The starting design was an antibody Fv modelled against a KTSC domain-containing protein from Gammaproteobacteria, with its third heavy-chain loop lying along the target's C-terminal end. No binding measurements enter this account; every structure and outcome was computed.

Target sequence: MTPYANRSGDSGVVAYALVGDAIVVEFDGGALYLYDDVRPGAAQVRRMRALARAGRGLSGYISREVVGYRARLE

Starting Fv: VH: QVHLVQSGAEVKKPGASVKVSCKASGYDISLLLIHWVRQAPGQRLEWMGWIFPLIDYTRYSQKFQDRVTITRDTSASTAYMELSSLRSEDTAVYYCALLGTEFDGKLINIWGQGTMVTVSS VL: DIVMTQSPDSLAVSLGERATINCKSSQNLFSSLFGKNLRAWYQQKPGQPPKLLFYWDFIRGSGVPDRFSGSGSGTDFTLTISSLQAEDVAVYYCHQSKNSPLTFGGGTKVEIK

Structure prediction before any mutation:
Amino acid sequence: MTPYANRSGDSGVVAYALVGDAIVVEFDGGALYLYDDVRPGAAQVRRMRALARAGRGLSGYISREVVGYRARLE
Amino acid sequence: QVHLVQSGAEVKKPGASVKVSCKASGYDISLLLIHWVRQAPGQRLEWMGWIFPLIDYTRYSQKFQDRVTITRDTSASTAYMELSSLRSEDTAVYYCALLGTEFDGKLINIWGQGTMVTVSS
Amino acid sequence: DIVMTQSPDSLAVSLGERATINCKSSQNLFSSLFGKNLRAWYQQKPGQPPKLLFYWDFIRGSGVPDRFSGSGSGTDFTLTISSLQAEDVAVYYCHQSKNSPLTFGGGTKVEIK
């Protein structure tokens, strides 16, 4: 897992991992979420991967735009 | 169906270590977030930590972080929990579990059968 | 840590009667990001691992009879058995998965009166 830079300072995202064409996101509650080309789909996953690397806007994008997740790993 | 099968009961002396195994069958262990939870006789369930085997990523309860190590062997489809510096209060049933894995909208909640660890002189 | 407080500690109920178990969390369990309360109810019989009854916003676990129901808010929630059966004798635990460490209630032992 790579720490999320959280450049805005108000994100609930703690860390992420880029795994193949997918992304795993850790939130401050400790849960992990898997996003892949099945759900929410490749386009949104590419956007999420870019936002994760940038360290800004990932949580907002997830809450406003992302249509779902492939798995919740609790 | 996913099944979690744990190693057998253990009797240990104070100061020893115990390593409990948890073999996952019916699914790729690398995509399972495997929790360890213990229960002393007559007591509530107590969360110890978890591992995400795909990336060897762990989180530990602060209470246990100095004495617990959770590991995996993905080729053996097995997770391990090792507790060191055992005390009599560590006598409990130790469970591995999938507590809230939701995959494709379906929740997977599966517990191993439990491993009794008895610490006595 | 989120403290989960159950009441009562034990409950004796006649066969066919209603049993009600309460759980209070020290913090709200609602996740605004996902629109769900991150909580669960477990049943545990002697010598067995816990069995999931309900999760999140009272989604029924696999094979859970209709006589079991859940209700409540993000801080106060209940498990109800509308008509107690002999096989319902167990200890019941509430659980939260919103914050690490994951925590469980102290348990409610349900017995036949």
């Amino acid at each position: 897992m790579t720490p999320y830079a959280n450049r805005s300072g108000d994100s609930g995202v703690v860390a992420y991992a880029l795994v193949g064409d997918a992304i795993v996101v850790e939130f401050d509650g400790g849960a992990l979420y898997l996003y892949d080309d099945v759900r929410p789909g490749a386009a949104q996953v590419r956007r999420m991967r870019a936002l994760a690397r940038a360290g800004r806007g990932l949580s907002g994008y997830i809450s406003r735009e992302v249509v779902g997740y492939r798995a919740r790993l609790e | 169906q996913v099944h979690l099968v744990q190693s057998g009961a253990e009797v240990k002396k104070p100061g020893a270590s115990v390593k409990v195994s948890c073999k996952a069958s019916g699914y790729d262990i690398s995509l399972l977030l495997i929790h360890w939870v213990r229960q002393a006789p007559g007591q509530r369930l107590e969360w110890m930590g978890w591992i995400f085997p795909l990336i060897d990523y762990t989180r530990y309860s602060q209470k246990f972080q100095d004495r617990v190590t959770i590991t995996r062997d993905t080729s053996a489809s097995t997770a391990y929990m090792e507790l060191s510096s055992l005390r009599s209060e560590d006598t409990a049933v130790y469970y591995c579990a999938l507590l809230g894995t939701e995959f494709d909208g379906k929740l997977i909640n599966i517990w191993g059968q439990g491993t009794m660890v008895t610490v006595s002189s | 840590d989120i403290v989960m407080t159950q009441s009562p500690d034990s409950l004796a109920v006649s066969l066919g009667e209603r049993a009600t178990i309460n759980c209070k969390s020290s913090q709200n369990l609602f996740s605004s990001l996902f629109g769900k309360n991150l909580r669960a109810w477990y049943q545990q019989k002697p010598g067995q691992p816990p069995k999931l009854l309900f999760y999140w916003d009272f989604i029924r676990g696999s094979g859970v009879p209709d006589r079991f129901s859940g209700s409540g808010s993000g801080t106060d929630f209940t498990l109800t058995i509308s008509s107690l059966q002999a096989e319902d004798v167990a200890v019941y635990y509430c659980h939260q998965s919103k914050n690490s460490p994951l925590t469980f209630g102290g348990g409610t032992k349900v017995e036949i009166k």

Numbering runs sequentially along each chain. H: and L: mark the binder's heavy and light chains, and unprefixed residues belong to the target.

In CDR-H3, H:Gly100, H:Glu102 and H:Asp104 formed backbone hydrogen bonds with Glu74, Arg72 and Arg70, respectively. H:Leu33, H:Trp50 and H:Phe52 gathered around Leu32, while H:Tyr57 and H:Arg59 engaged Glu26. CDR-L1 rested against Phe27 and Tyr33. Each variant was built from and compared with the incumbent, the best design up to that point.

Variant 1 combined H:p.Gly100Val with L:p.Leu33Phe and scored above the starting design, becoming the incumbent. H:Val100 kept the backbone bond to Glu74 and added side-chain contact. L:Phe33 stayed against Phe27 but exchanged Ser63 for Ser59 and Ile62 on the helix. L:Trp56 gained a hydrogen bond to Glu74, while L:Lys36 lost one to Tyr69. Fuller nonpolar packing at either replaced position may explain the gain.

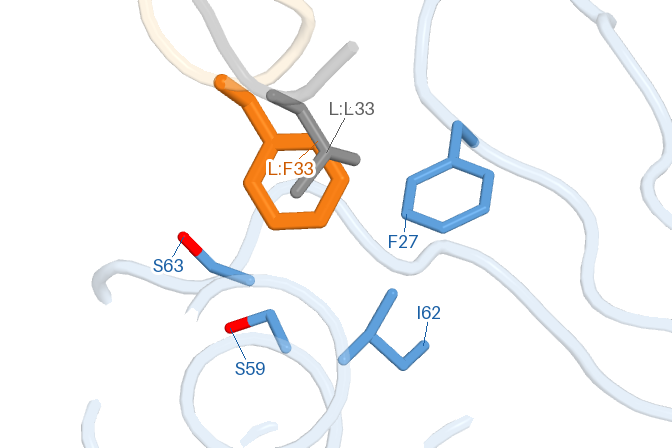
L:p.Leu33Phe near Phe27, Ser59, Ile62 and Ser63, with the old side chain gray, the new one orange and target residues blue. The close-ups each come from a single predicted structure, whose polar contacts are dashed; the text follows the consensus of the predictions, so the two can differ.

With H:p.Leu33Val and L:p.Lys98Pro, variant 2 scored about level with the incumbent and was not retained. The shorter H:Val33 still met Leu73 but no longer reached Glu74. L:Pro98 lay against Gly29, Gly30, Ala31 and Glu74, whereas the lysine had only grazed the target. Loss and gain may have cancelled.

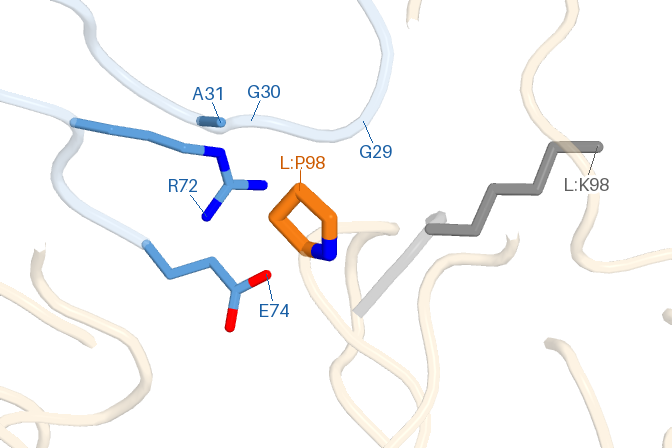
L:p.Lys98Pro near Gly29, Gly30, Ala31 and Glu74, with the old binder superposed on the new pose.

In variant 3, H:p.Tyr57Phe and H:p.Asp104Gly were predicted to impair binding. Lacking the hydroxyl, H:Phe57 lost both the hydrogen bond and the packing with Glu26. H:Gly104 gave up the aspartate's salt bridges to Arg39 and Arg70, along with the backbone bond to Arg70. Either loss could account for the decline.

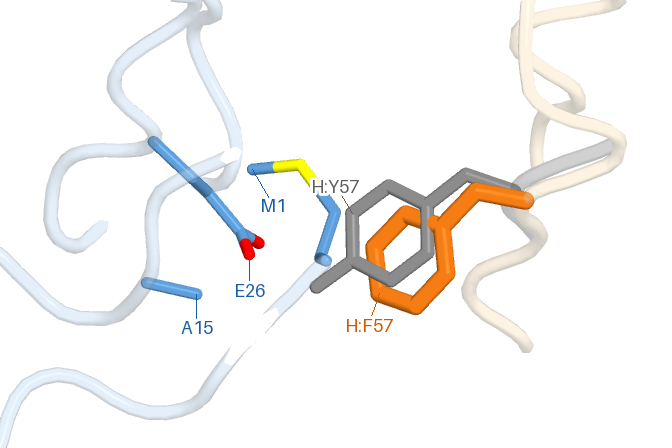
H:p.Tyr57Phe near Met1, Ala15 and Glu26.

Variant 4 carried H:p.Tyr57Leu and H:p.Phe103Glu, and predicted binding was far weaker. The original rings had touched Met1 and Glu26 (H:Tyr57) and Arg70 and Ala71 (H:Phe103). The variant could not be placed reliably on the target, so its new contacts were unknown.

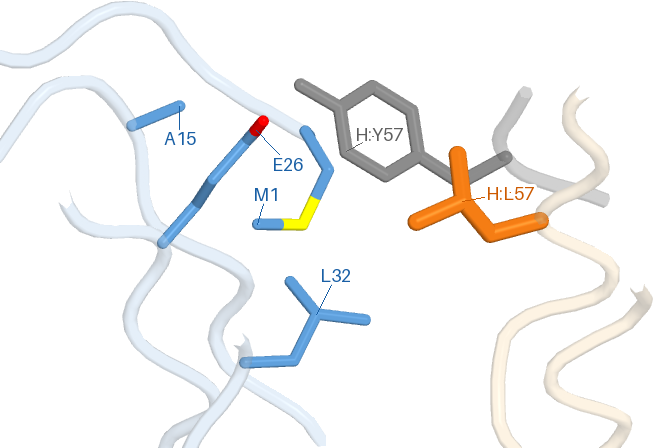
H:p.Tyr57Leu near Met1, Ala15, Glu26 and Leu32.

H:p.Leu33Asp with H:p.Phe103Trp put variant 5 far below the incumbent. Again, no dependable binding geometry emerged. Aspartate would bring negative charge to where leucine had met Leu73 and the acidic Glu74, and tryptophan might crowd Ala71, but both explanations remained conjecture.

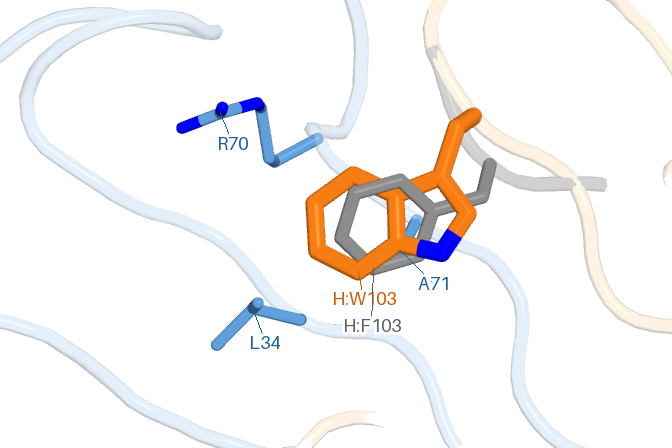
H:p.Phe103Trp near Leu34, Arg70 and Ala71.

Variant 6 introduced H:p.Val100Thr and H:p.Glu102Ser, giving weaker predicted binding. H:Thr100 preserved the Glu74 contacts and added a hydrogen bond involving Arg72. H:Ser102 kept its backbone bond to Arg72 but lost Tyr69, and H:Asp104 no longer packed against Arg70. The added polar bond apparently did not offset the other changes.

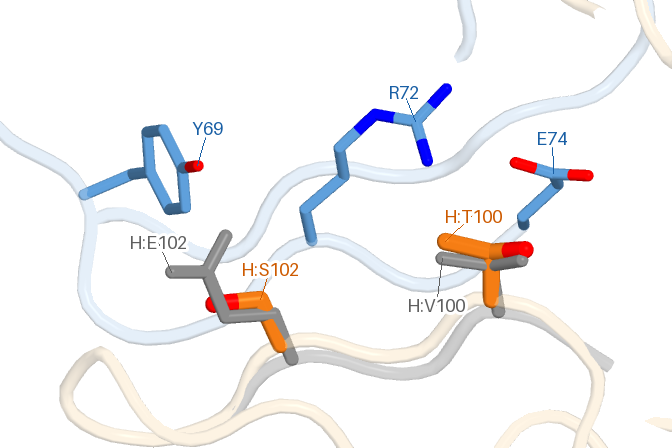
H:p.Val100Thr and H:p.Glu102Ser near Tyr69, Arg72 and Glu74.

For variant 7, H:p.His35Lys and H:p.Trp50Ile left predicted binding essentially unchanged, and the incumbent stood. Like the histidine, H:Lys35 bonded to the Glu74 backbone, but H:Ile50 lost the tryptophan's contacts with Gly30 and Leu32. Neighbours may have compensated: H:Leu33 reached Leu32, and H:Leu99 took over the Glu74 contacts of H:Val100.

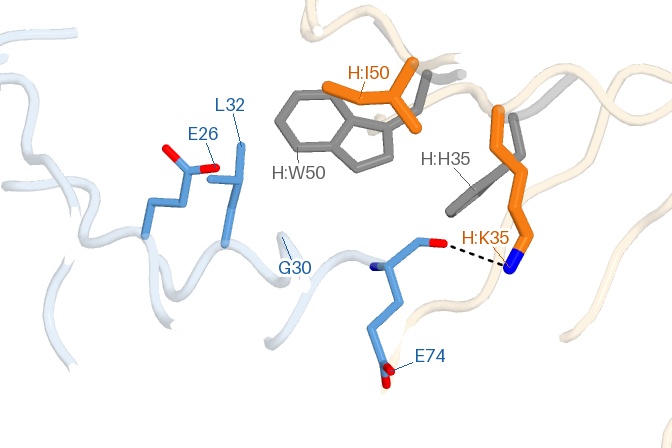
H:p.His35Lys and H:p.Trp50Ile near Glu26, Gly30, Leu32 and Glu74.

Variant 8, bearing L:p.Phe34Asp and L:p.Lys98Arg, was predicted to improve binding and became the incumbent. Where the phenylalanine had leaned on Phe27 and Tyr33, L:Asp34 formed a hydrogen bond to Tyr33 and a salt bridge to Arg72. L:Phe33 picked up the packing against Tyr33. L:Arg98, like the lysine, only brushed Asp28 and Gly29. The contacts suggested a benefit around L:Asp34, although the replacements were not separated.

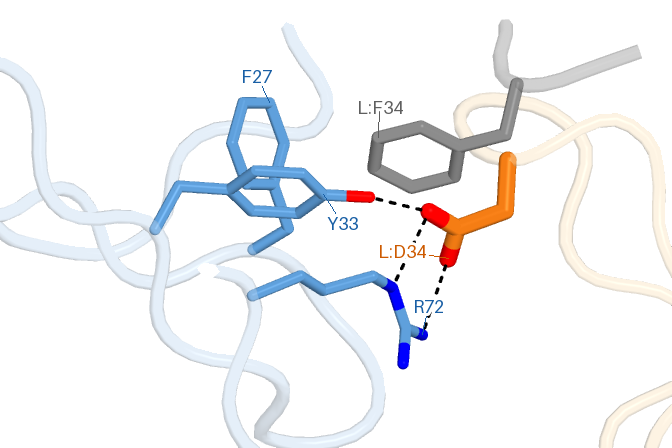
L:p.Phe34Asp near Phe27, Tyr33 and Arg72.

H:p.Leu33Arg and H:p.Leu99Arg made predicted binding much weaker in variant 9. H:Arg33 added hydrogen bonds to the backbones of Gly30, Leu73 and Glu74. H:Arg99 formed a salt bridge with Glu74, which the leucine had scarcely reached. However, H:Val100 lost Glu74 and H:Trp50 lost Leu32. The cost of partly burying charged groups may have outweighed the new bonds.

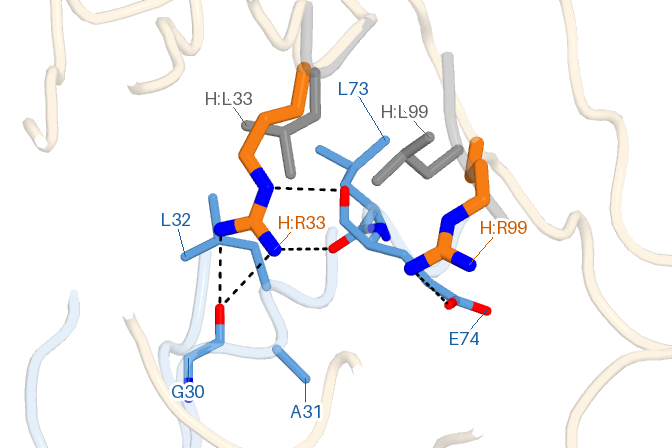
H:p.Leu33Arg and H:p.Leu99Arg near Gly30, Leu32, Leu73 and Glu74.

Variant 10 paired H:p.Phe52Trp with H:p.Glu102Phe and scored below the incumbent. H:Trp52 kept Val24 but left Leu32 and Leu73 for Met1, Ala17 and Val19. H:Phe102 lay against Arg70 and Ala71, without the glutamate's bonds to Tyr69 and Arg72. H:His35 and H:Val100 also lost their bonds to Glu74, suggesting that the added bulk shifted the fit along the C-terminal segment.

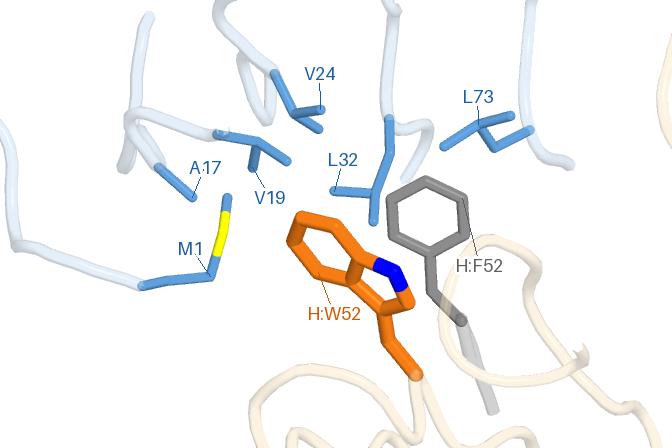
H:p.Phe52Trp near Met1, Ala17, Val19, Val24, Leu32 and Leu73.

Predicted binding under H:p.Leu33Phe and H:p.Tyr57His, variant 11, was weaker. H:Phe33 retained Leu73 and Glu74 and added Leu32, whereas H:His57 kept only Met1. As in variant 3, the decline coincided with position H:57 losing Glu26, although a cost from the larger H:Phe33 could not be excluded.

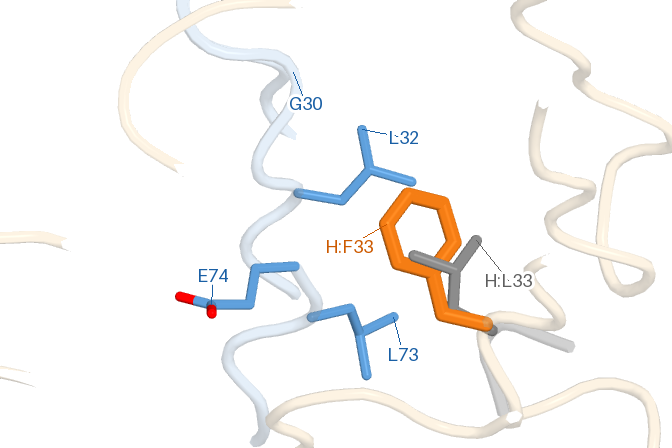
H:p.Leu33Phe near Gly30, Leu32, Leu73 and Glu74.

Variant 12 contained H:p.Tyr57Trp and L:p.Asp34Ser; it scored on a par with the incumbent and was set aside. H:Trp57 lacked the hydrogen bond to Glu26 but still touched it, and spread over Ala15, Tyr16, Ala17, Val24 and Leu32. L:Ser34 lost the bonds to Tyr33 and Arg72. Broader packing plausibly made up for the missing polar interactions.

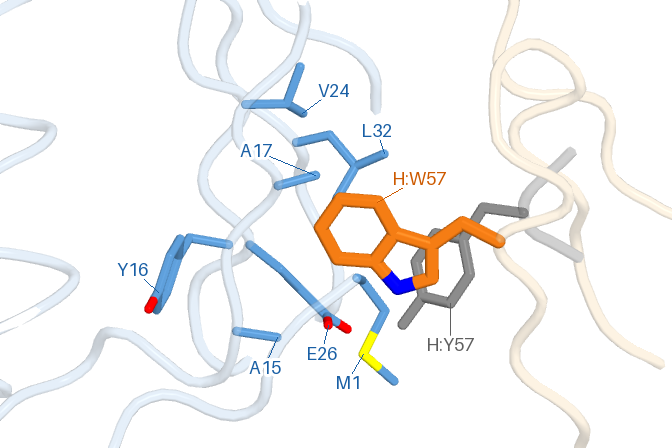
H:p.Tyr57Trp near Met1, Ala15, Tyr16, Ala17, Val24, Glu26 and Leu32.

In variant 13, H:p.Phe103Ile and L:p.Ser100Leu gave stronger predicted binding, and both were carried forward. H:Ile103 kept Ala71 while releasing Arg70. L:Leu100 settled against Gly30, whereas the serine had made no consistent contact, and L:Arg98 gained a hydrogen bond to the Asp28 backbone. Glycine leaves its backbone accessible, so closer coverage of this loop may have helped, though the isoleucine could also have contributed.

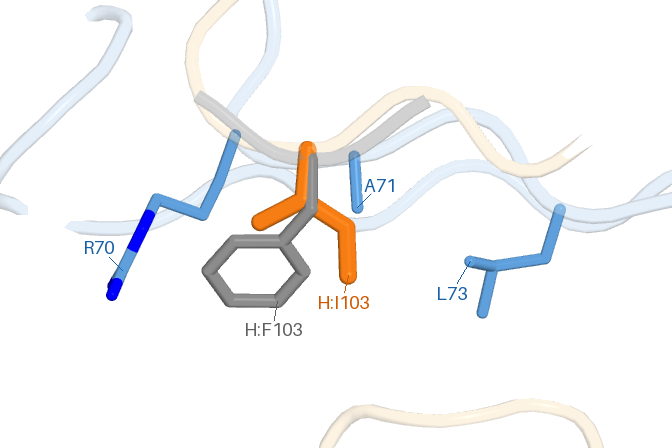
H:p.Phe103Ile near Arg70, Ala71 and Leu73.

Variant 14 tested H:p.Leu33Gln and H:p.Leu99Asn, which were predicted to impair binding severely. H:Gln33 added bonds to the Gly30 and Glu74 backbones, and H:Asn99 bonded to Glu74. Meanwhile, H:Val100 lost Glu74 and H:Glu102 lost its bond to Tyr69. Since these neutral amides fared poorly, as the arginines had, the cost of shielding polar groups from water seemed a likelier cause than charge alone.

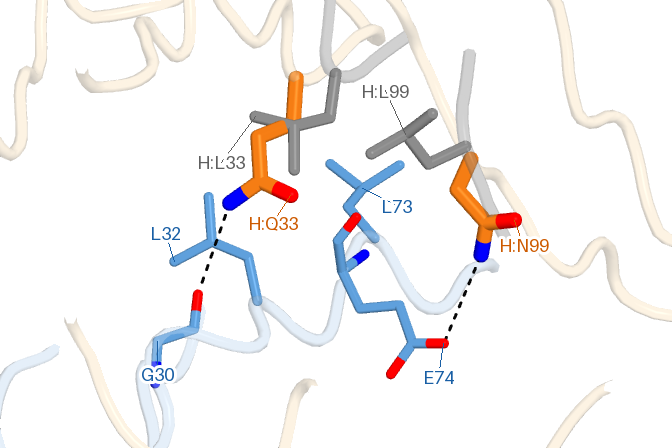
H:p.Leu33Gln and H:p.Leu99Asn near Gly30, Leu32, Leu73 and Glu74.

H:p.Glu102Ala and H:p.Asp104Tyr, in variant 15, made little difference to predicted binding and were not kept. H:Ala102 lost Tyr69, and H:Tyr104 traded the salt bridges for packing against Arg39 and Arg70. Both kept their backbone bonds. These side-chain interactions thus appeared replaceable, which argued against blaming variant 6 on the loss of Tyr69 alone.

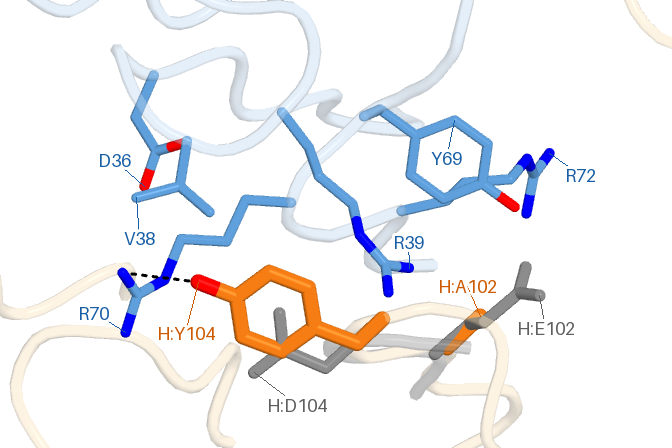
H:p.Asp104Tyr and H:p.Glu102Ala near Arg39, Tyr69, Arg70 and Arg72.

Variant 16, with H:p.Leu99Phe and L:p.Leu100Ile, scored about the same as the incumbent, which remained in place. H:Phe99, like the leucine, hardly met Glu74. L:Ile100 drew back from Gly30, while H:Ile103 gained contact with Leu73. These modest nonpolar changes may have balanced out.

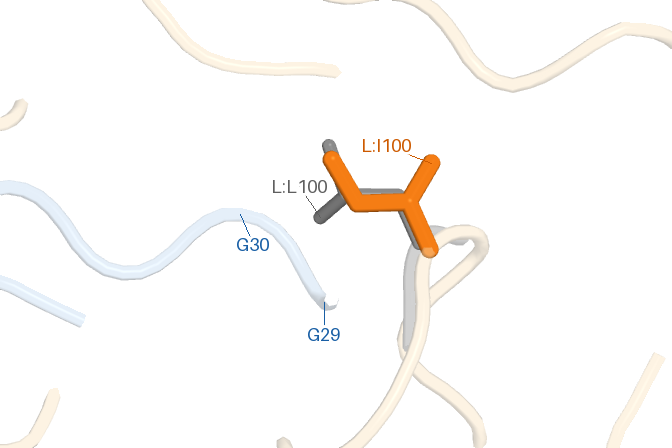
L:p.Leu100Ile near Gly29 and Gly30.

The best design overall was variant 13, which scored far above the start and had a confidently modelled interface. It had accumulated H:p.Gly100Val, H:p.Phe103Ile, L:p.Leu33Phe, L:p.Phe34Asp, L:p.Lys98Arg and L:p.Ser100Leu.

Final Fv: VH: QVHLVQSGAEVKKPGASVKVSCKASGYDISLLLIHWVRQAPGQRLEWMGWIFPLIDYTRYSQKFQDRVTITRDTSASTAYMELSSLRSEDTAVYYCALLVTEIDGKLINIWGQGTMVTVSS VL: DIVMTQSPDSLAVSLGERATINCKSSQNLFSSFDGKNLRAWYQQKPGQPPKLLFYWDFIRGSGVPDRFSGSGSGTDFTLTISSLQAEDVAVYYCHQSRNLPLTFGGGTKVEIK

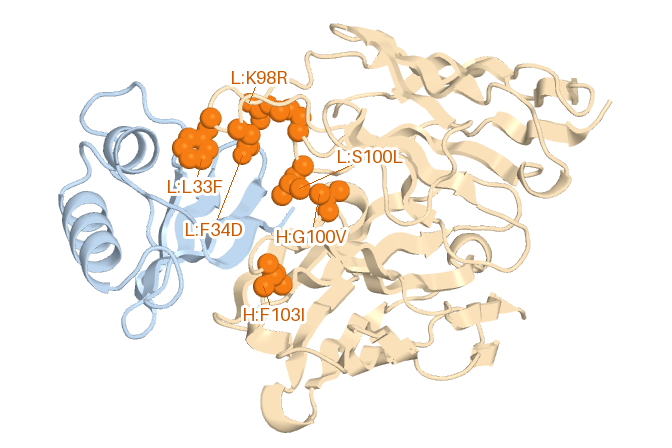
The final complex, with the target pale blue, the binder pale orange and side chains that differ from the start as orange spheres.

Because replacements came in pairs, preferences at single positions remained inferences. The predictions favored an intact CDR-H3 backbone pairing with Arg70, Arg72 and Glu74, with valine at H:100 and isoleucine at H:103. At H:104, aspartate or tyrosine could meet Arg39 and Arg70. Around Leu32 and Leu73, they favored a modest aliphatic residue at H:33, phenylalanine at H:52 and a nonpolar H:99. Glu26 was best served by tyrosine or tryptophan at H:57, beside the untested salt bridge from H:Arg59. In the light chain, they favored phenylalanine at L:33 against Phe27 and Ile62, aspartate at L:34 facing Tyr33 and Arg72, and arginine at L:98 with leucine at L:100 over the Asp28–Gly30 loop.

The predictions disfavored variants with smaller side chains at H:57, glycine at H:104, glutamate or tryptophan at H:103, or added bulk at H:52 and H:102 together. The clearest pattern to avoid was polar or charged residues at H:33 and H:99, which accompanied much weaker predicted binding even when they formed new hydrogen bonds.